Q: The target is phage baseplate assembly protein V, with this sequence: MTDIIVRELLSLRKSIDDLERRLAASHMTGKVVAIDGDRVRLELQPEDSRTGKPFLSPWVQVQEAAGSTGTHFPVAIGDPIRLFSPNGELGSQSIAIRDGYTDDAKNPAKNGELVIAHGRCALRFENGVAVIEADDIIHKSKNLKHNEKNIGDTHTHGGVERGGSNTREPNE

The starting design is a 65-residue minibinder: SSSESEYARNEILKRMFIQILKEIIASGGKGSEKAKRILRELLSASPEEALALYFKYRDFLYENQ

In silico complex, binder last:
């Protein structure tokens, strides 16, 4: 009786230790130190206190919208990352997700707007207005239309005769 | 406790180290045979021994990324 109880308590302790290990490994934080296509290698927190050096992850995939619709939001060396590993098993089933904004990586949005920003480029939406910001905007299409009108490179005007002068800059 | 927390962390490191070595082996490159030898040693190691092995071979891991 007592011997059976001791065996069961030791077994439960071992199960609890395994669950604690799995929990600690299931969600980790780190930063990007290497990039290979859609995969990253991370330096994970916490560091080894004896050497002050971080631990390396295996190659892990970065979360994107895979399937019939694709996305690519590039990562850079040093980007903060959260790593999720099913059942605490780090490896091919792990997924890296961009971490939240920090003092060093601040939110680009003003209050109330929707923003997608990358470098000097941004798409901003607020109050029924869509803004495209960039140094250059290049349209690669057969047609560029405003409502029903062709405003692209093949547009034409009627009711004009050829003059000897250049037009003035656009009004407005 | 502190020693229980350290043991759990070293166990996580051992599992990660195993996965990195498997990546190197699967690549089939120049370091593949050395990675197999390290992996055999690592599989019999305690979590504390695995930590020591990790830092012993850290440069090898970086060279075979």
């Amino acid at each position: 009786m007592t011997d059976i109880i001791v065996r069961e308590l030791l077994s439960l302790r071992k199960s609890i230790d395994d669950l604690e290990r799995r929990l600690a490994a299931s969600h980790m934080t780190g930063k990007v130190v290497a990039i290979d296509g859609d995969r990253v290698r991370l330096e994970l927190q916490p560091e080894d206190s004896r050497t002050g050096k971080p631990f390396l992850s295996p190659w892990v995939q970065v979360q994107e919208a895979a399937g019939s619709t694709g996305t690519h939001f590039p990562v850079a060396i040093g980007d903060p990352i959260r790593l999720f590993s099913p059942n605490g098993e780090l490896g091919s089933q792990s997924i890296a997700i961009r971490d939240g904004y920090t003092d060093d990586a601040k939110n680009p949005a003003k209050n109330g707007e929707l923003v997608i920003a990358h470098g000097r480029c941004a798409l901003r939406f607020e109050n029924g207005v869509a803004v495209i910001e960039a140094d250059d905007i290049i349209h690669k299409s057969k047609n560029l239309k405003h409502n029903e009108k062709n405003i692209g490179d093949t547009h034409t005007h009627g009711g004009v005769e050829r003059g000897g002068s250049n037009t003035r800059e656009p009004n407005e | 406790s502190s020693s229980e927390s350290e043991y759990a962390r070293n166990e996580i490191l051992k599992r990660m180290f195993i996965q990195i070595l498997k990546e190197i082996i699967a690549s089939g490159g120049k370091g593949s045979e050395k990675a197999k030898r390290i992996l055999r040693e690592l599989l019999s190691a305690s979590p504390e021994e695995a930590l020591a092995l990790y830092f012993k071979y850290r440069d090898f891991l970086y060279e075979n990324q």

How does it sit on the target?

A: All structures and outcomes here come from computation, with nothing measured experimentally. The binder uses its first and third helices. On the first, Ile12 lies against target Ala24, Ala25 and Met28, and Met16 against target Leu44, Phe55, Pro58 and Leu90. Binder Glu4, Arg15 and Glu23 form salt bridges with target Arg13, Glu89 and Arg41, respectively. The third helix covers the target loop carrying Lys53, Phe55 and Leu56.

Q: Could Q19M give the binder a tighter hold on the target?

A: No, the predicted hold stays similar, and the starting design is kept. On the binder's first helix, glutamine and methionine both rest against target Pro58, so the more hydrophobic side chain finds no new partner.

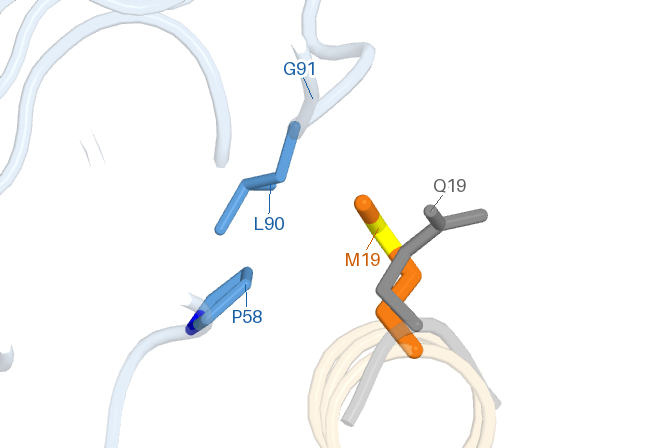
Q19M, with the old side chain gray, the new one orange, and target Pro58, Leu90 and Gly91 blue. These views use one predicted model apiece and draw its polar contacts as dashes; the text follows the consensus of the predictions, so the two can differ.

Q: Does Y54W with Y62K raise, lower or preserve binding?

A: The pair lowers predicted binding and is dropped. On the third helix, binder Tyr54 lies against target Phe55 and hydrogen-bonds to the target Leu56 backbone, while binder Tyr62 touches that leucine and hydrogen-bonds to target Glu43. The variant cannot be placed reliably, and neither edit can be blamed alone.

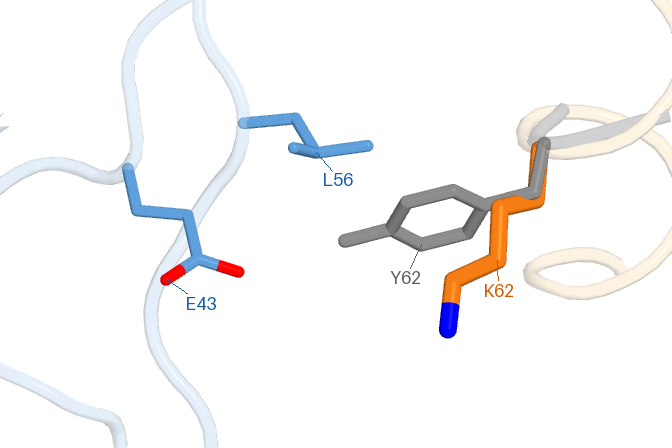
Y62K laid onto the earlier pose, near target Glu43 and Leu56.

Q: Is F55H with Q65W harmful or helpful to the complex?

A: Harmful, by prediction, so neither is kept. Binder Phe55, on the third helix, starts against target Lys53 and Phe55, and the binder's terminal Gln65 hydrogen-bonds to target Arg41. No dependable pose emerges to show what the replacements do.

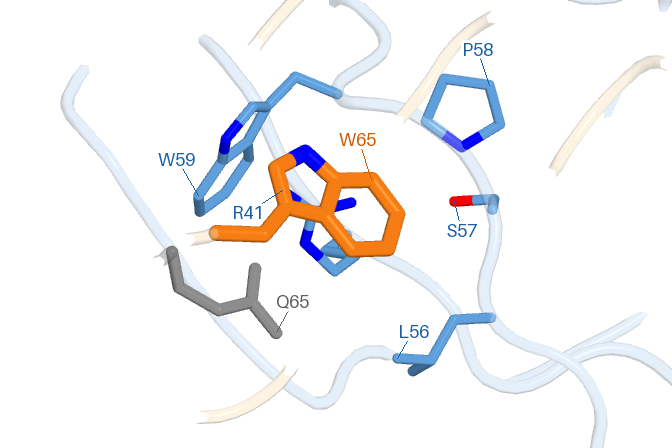
Q65W laid onto the earlier pose, near target Arg41, Leu56, Pro58 and Trp59.

Q: Does binding rise after F55E?

A: No, predicted binding stays flat, and the edit is set aside. The glutamate gives up the ring's contacts and finds no lasting partner. The binder shifts, its Arg9 reaching the target Lys53 backbone and its Arg15 pairing with target Asp18, while its Glu4 salt bridge breaks. These gains and losses may cancel.

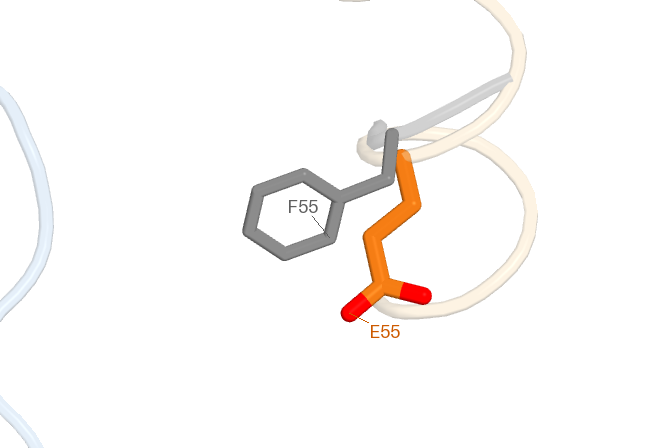
F55E, with the old binder laid onto the new pose and no target residue close enough to draw.

Q: Could R9V with Y54I tighten the hold?

A: No, the modelled hold is looser, and both are dropped. Binder Arg9, on the first helix, only grazes target Pro46 and Phe55, whereas binder Tyr54 makes a hydrogen bond that an isoleucine side chain cannot. That loss may matter, but the edits come together and the variant's placement is uncertain.

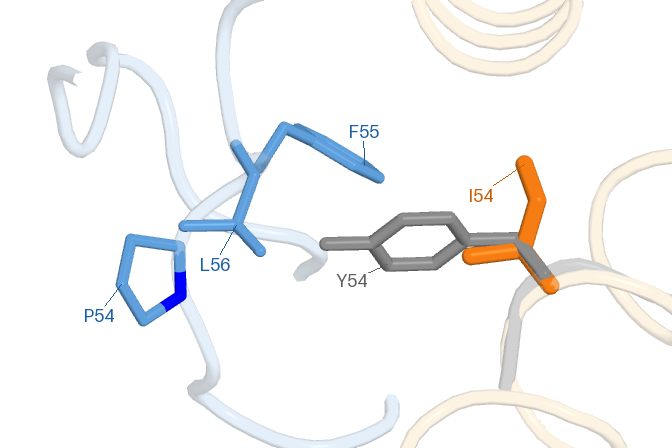
Y54I laid onto the earlier pose, beside target Pro54, Phe55 and Leu56.

Q: Does M16W raise, lower or preserve binding?

A: It lowers computed binding, so methionine stays. Flexible binder Met16 fits among target Leu44, Phe55, Pro58 and Leu90. Tryptophan yields no trustworthy pose, perhaps because its rigid double ring is too large for that hydrophobic site.

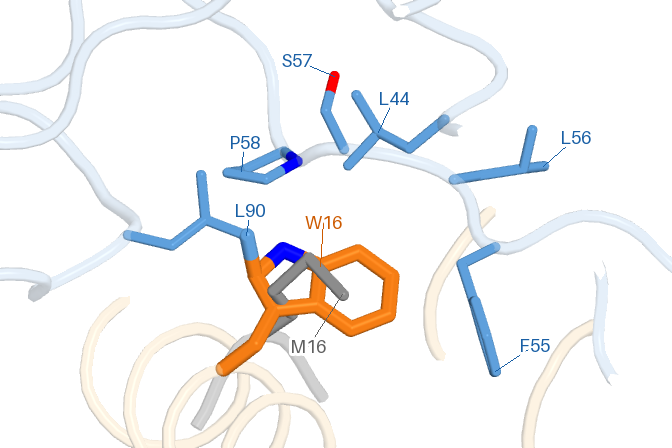
M16W among target Leu44, Phe55, Pro58 and Leu90.

Q: Is R58Y harmful or helpful?

A: Helpful in the prediction, and this becomes the best design so far. Binder Arg58, on the third helix, hardly reaches target Glu43 and Pro54. Tyrosine lies against target Lys53 and Leu56 and hydrogen-bonds to the target Pro54 backbone, so its ring plausibly suits the loop's nonpolar surfaces. The pose also shifts: binder Glu11 and Arg15 gain salt bridges to target Arg21 and Asp18, while binder Glu4 loses its own.

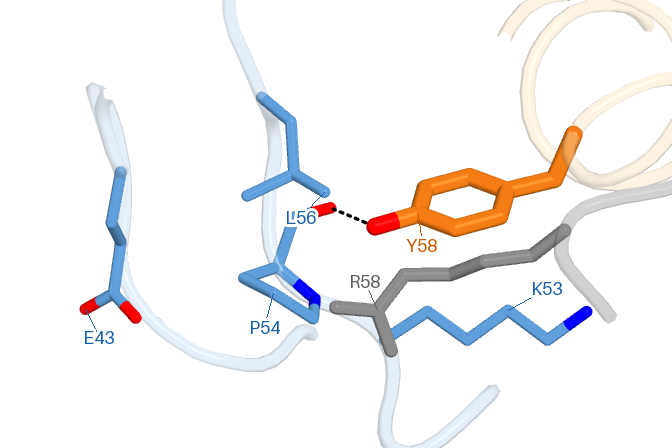
R58Y beside target Glu43, Lys53, Pro54 and Leu56.

Q: With Tyr58 in the binder, does binding rise after M16F?

A: No, predicted binding falls, and the edit is dropped. Binder Met16 now touches target Phe55 and Leu90. Phenylalanine keeps these and adds target Ala25, Met28 and Leu44, though binder Gln65 loses a hydrogen bond to the target Trp59 backbone. More contact need not mean a better fit, and as with tryptophan, bulk may be the trouble.

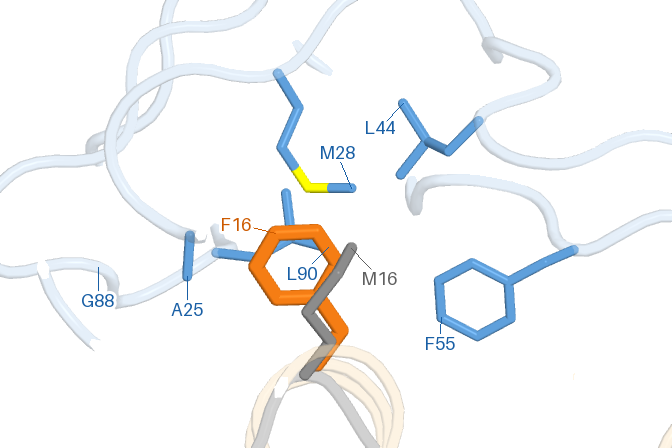
M16F among target Ala25, Met28, Leu44, Phe55 and Leu90.

Q: Could F55M give a tighter hold?

A: No, the expected hold is similar, so phenylalanine stays. In this pose binder Phe55 meets target Asp48, Thr51 and Lys53. Methionine keeps the threonine and lysine contacts, and binder Gln65 gains contacts with target Arg41 and Trp59, which may make up the difference.

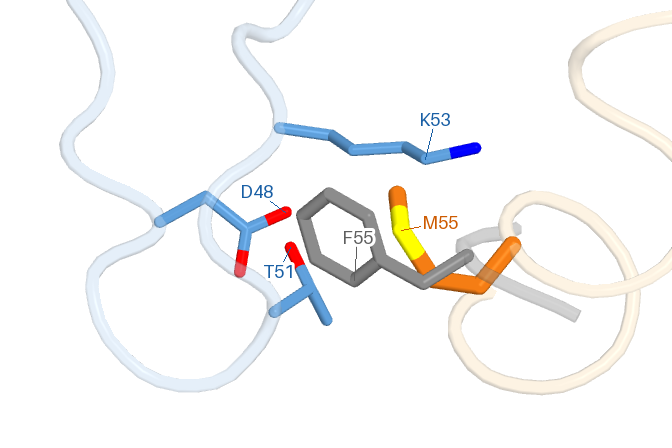
F55M beside target Asp48, Thr51 and Lys53.

Q: Does R15Y raise, lower or preserve binding?

A: It preserves predicted binding and is not adopted. Binder Arg15, on the first helix, pairs with target Asp18 but sits near the positive target Arg22. Tyrosine removes attraction and repulsion alike, resting on target Arg21 and Ala25 and hydrogen-bonding to the target Gly88 backbone. With some packing lost at binder Arg9 and Ile12, the trade looks even.

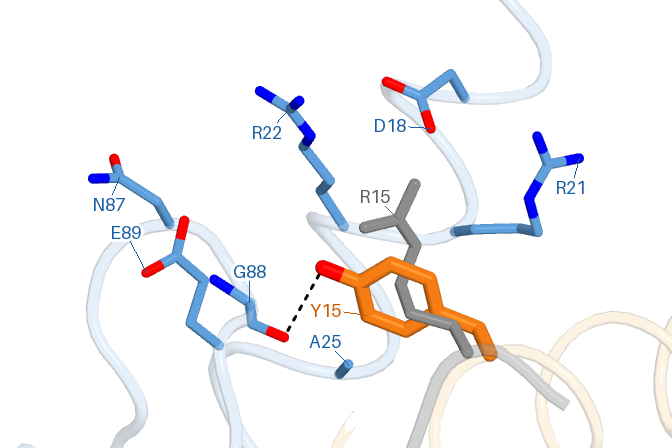
R15Y near target Asp18, Arg21, Arg22, Ala25 and Gly88.

Q: Is I12A harmful or helpful to the complex?

A: Helpful, as modelled, and it joins R58Y in the best design so far. Alanine touches target Ala24 and Ala25 just as isoleucine does. The smaller side chain may let the helices settle together: binder Leu13 now reaches target Met28, and binder Arg9 hydrogen-bonds to the target Leu44 backbone, although binder Tyr58 loses its hydrogen bond.

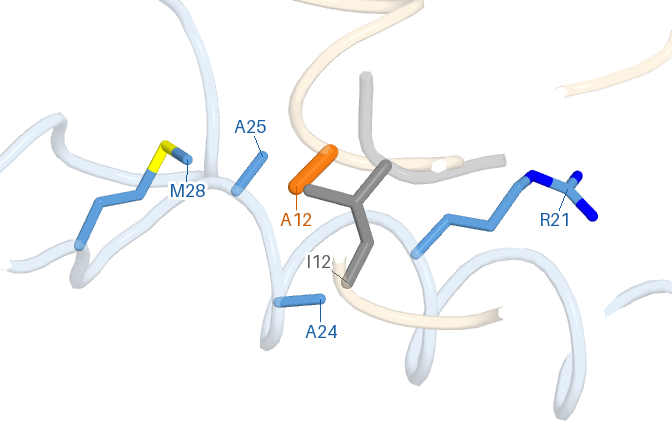
I12A facing target Arg21, Ala24, Ala25 and Met28.

Q: Does binding rise after M16H?

A: No, computed binding stays level, and the best design so far is unchanged. Histidine keeps methionine's contacts with target Phe55, Pro58 and Leu90 but loses target Leu44 and Ser57. Its ring is smaller than those of phenylalanine and tryptophan, which may be why it is tolerated.

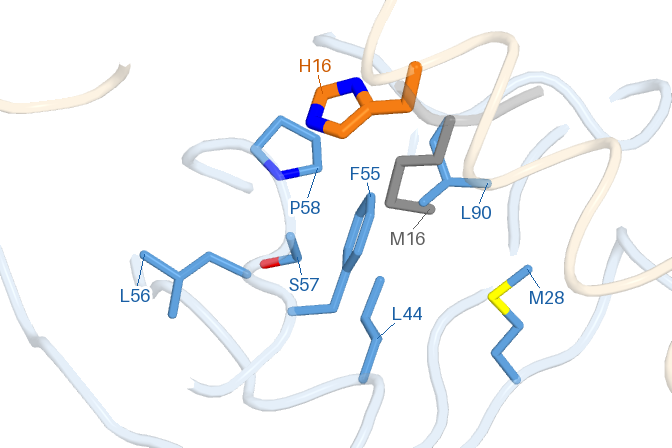
M16H among target Leu44, Phe55, Ser57, Pro58 and Leu90.

Q: Could Q65L tighten the binder's hold?

A: No, the predicted hold is far looser, so glutamine stays. Binder Gln65 rests on target Arg41 and Pro58, whereas leucine meets target Val33, Arg41 and Leu56. The binder shifts, and its Arg9, Glu11 and Ala12 lose contacts while its Gln19 and Ile20 gain some. A hydrophobic end may draw it into a poorer position.

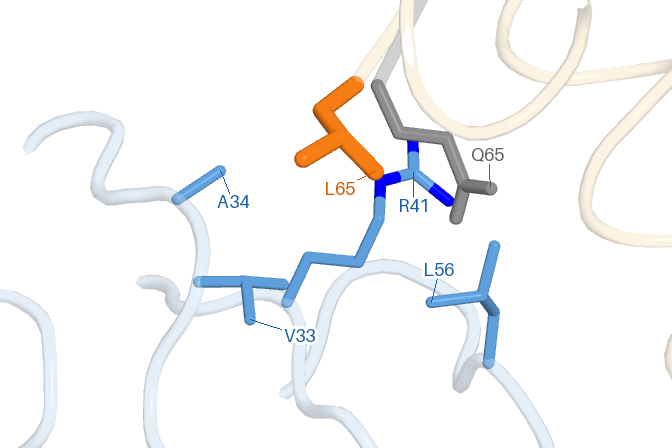
Q65L near target Val33, Arg41 and Leu56, with the old binder laid onto the new pose.

Q: Does E11K with F17V raise, lower or preserve binding?

A: The pair lowers modelled binding and is discarded. On the binder's first helix, Lys11 still touches target Arg21 but cannot form glutamate's salt bridge. Binder Phe17 only brushes target Phe55, and valine makes no consistent contact. The charge reversal is a plausible cause, but its effect is not isolated.

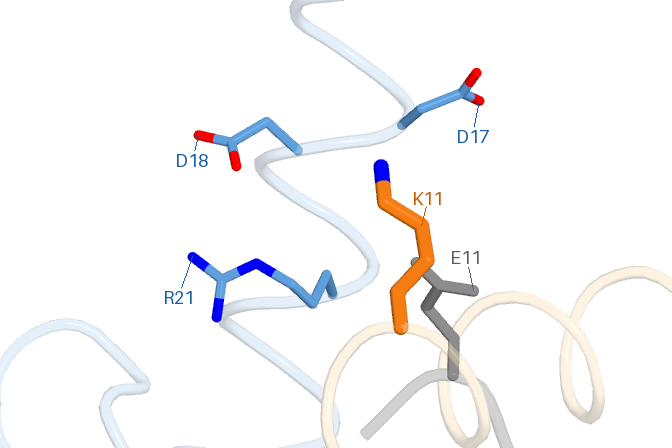
E11K near target Asp17, Asp18 and Arg21.

Q: Is A8Y with M16H harmful or helpful?

A: Helpful, by prediction, and both enter the best design so far. Binder Ala8, on the first helix, scarcely reaches target Ala24. Tyrosine lies along target Asp17, Glu20 and Arg21 and hydrogen-bonds to the aspartate, a ring with a polar tip seeming to suit this charged helix. Binder His16 again keeps target Phe55, Pro58 and Leu90. Since M16H alone is neutral on the same design, the gain probably comes from A8Y, alone or in concert with it.

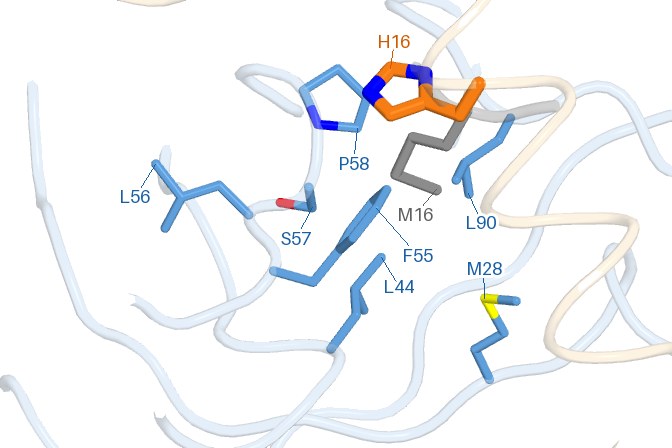
M16H with target Met28, Leu44, Phe55, Pro58 and Leu90.

Q: Does binding rise after L51H with Y58L?

A: No, predicted binding falls steeply, and neither is kept. On the third helix, binder Leu51 covers target Phe55, and binder Tyr58 spans target Lys53, Pro54 and Leu56. Added polarity at one site or a lost ring at the other could weaken that packing, but the variant has no reliable pose to inspect.

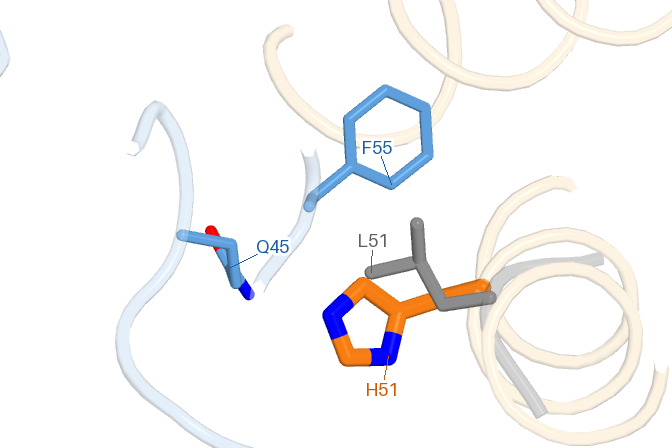
L51H laid onto the earlier pose, near target Gln45 and Phe55.

Q: Could F55L give a tighter hold?

A: No, the computed hold is much looser, and the edit is dropped. Binder Phe55 now spreads across target Asp48, Thr51, Lys53, Pro54 and Phe55, and with leucine the binder's placement becomes uncertain. Glutamate and methionine are tolerated in earlier designs, so the ring may matter more now that its contacts are broader, or leucine's branched shape may fit poorly.

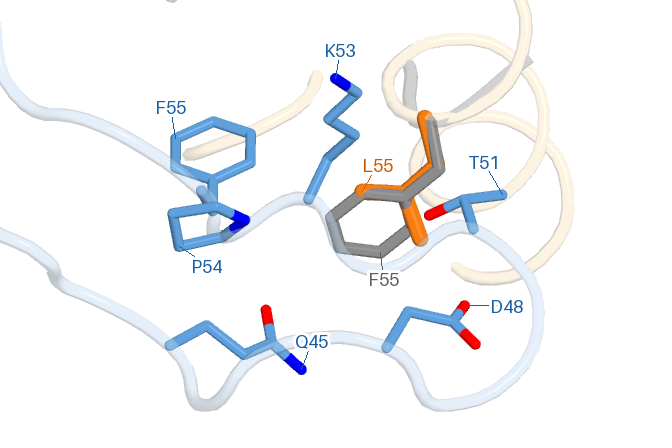
F55L beside target Asp48, Thr51, Lys53, Pro54 and Phe55.

Q: Does R9L raise, lower or preserve binding?

A: It greatly lowers predicted binding, so arginine stays. Binder Arg9 now hydrogen-bonds to target Gln45 and the target Leu44 backbone. A leucine side chain can do neither, which may explain why no convincing pose is found.

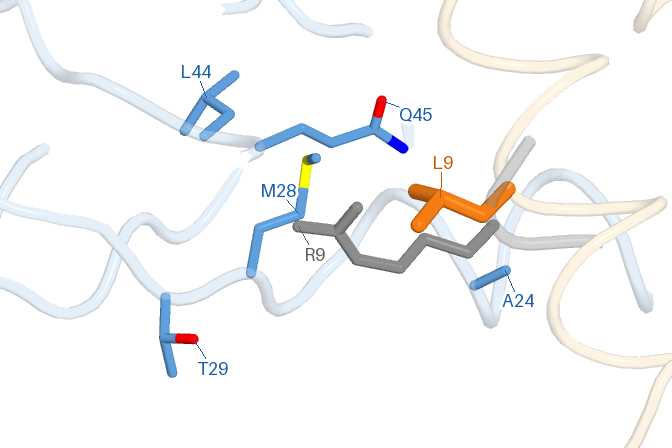
R9L near target Met28, Thr29, Leu44 and Gln45.

Q: Which design is best overall?

A: The one carrying A8Y, I12A, M16H and R58Y. It is predicted to bind far better than the start, with a confidently modelled interface. Its sequence is: SSSESEYYRNEALKRHFIQILKEIIASGGKGSEKAKRILRELLSASPEEALALYFKYYDFLYENQ

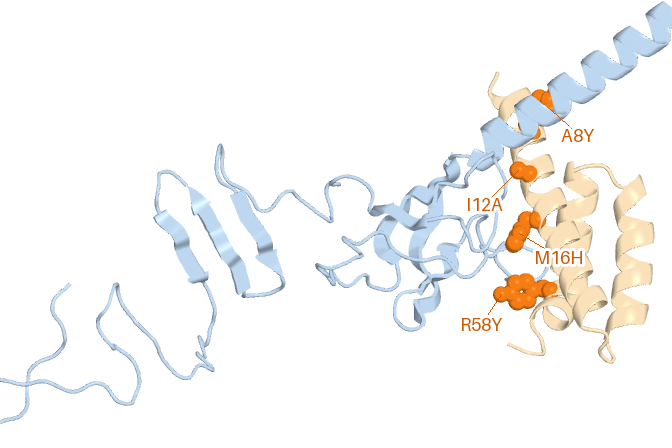
The final complex, with the target pale blue, the binder pale orange and side chains that differ from the start as orange spheres.

Q: What does this target want from a binder?

A: The predictions favor broad aromatic and hydrophobic cover of the target loop from Lys53 to Leu56, supplied by binder Leu13, Leu51, Tyr54, Phe55, Tyr58 and Tyr62. Single edits support Tyr58 and, in the final design, Phe55, while Leu51, Tyr54 and Tyr62 are tested only in pairs and Leu13 not at all.

On the binder's first helix, they favor tyrosine at position 8 against the target's charged helix, a hydrogen-bonding arginine at 9, a small residue at 12, and methionine or histidine at 16. Binder positions 15 and 19 tolerate the replacements tried, and glutamine suits position 65 beside target Arg41.

They disfavor phenylalanine or tryptophan at binder position 16, leucine at 9, 55 or 65, and, less certainly, a positive charge at 11 facing target Arg21.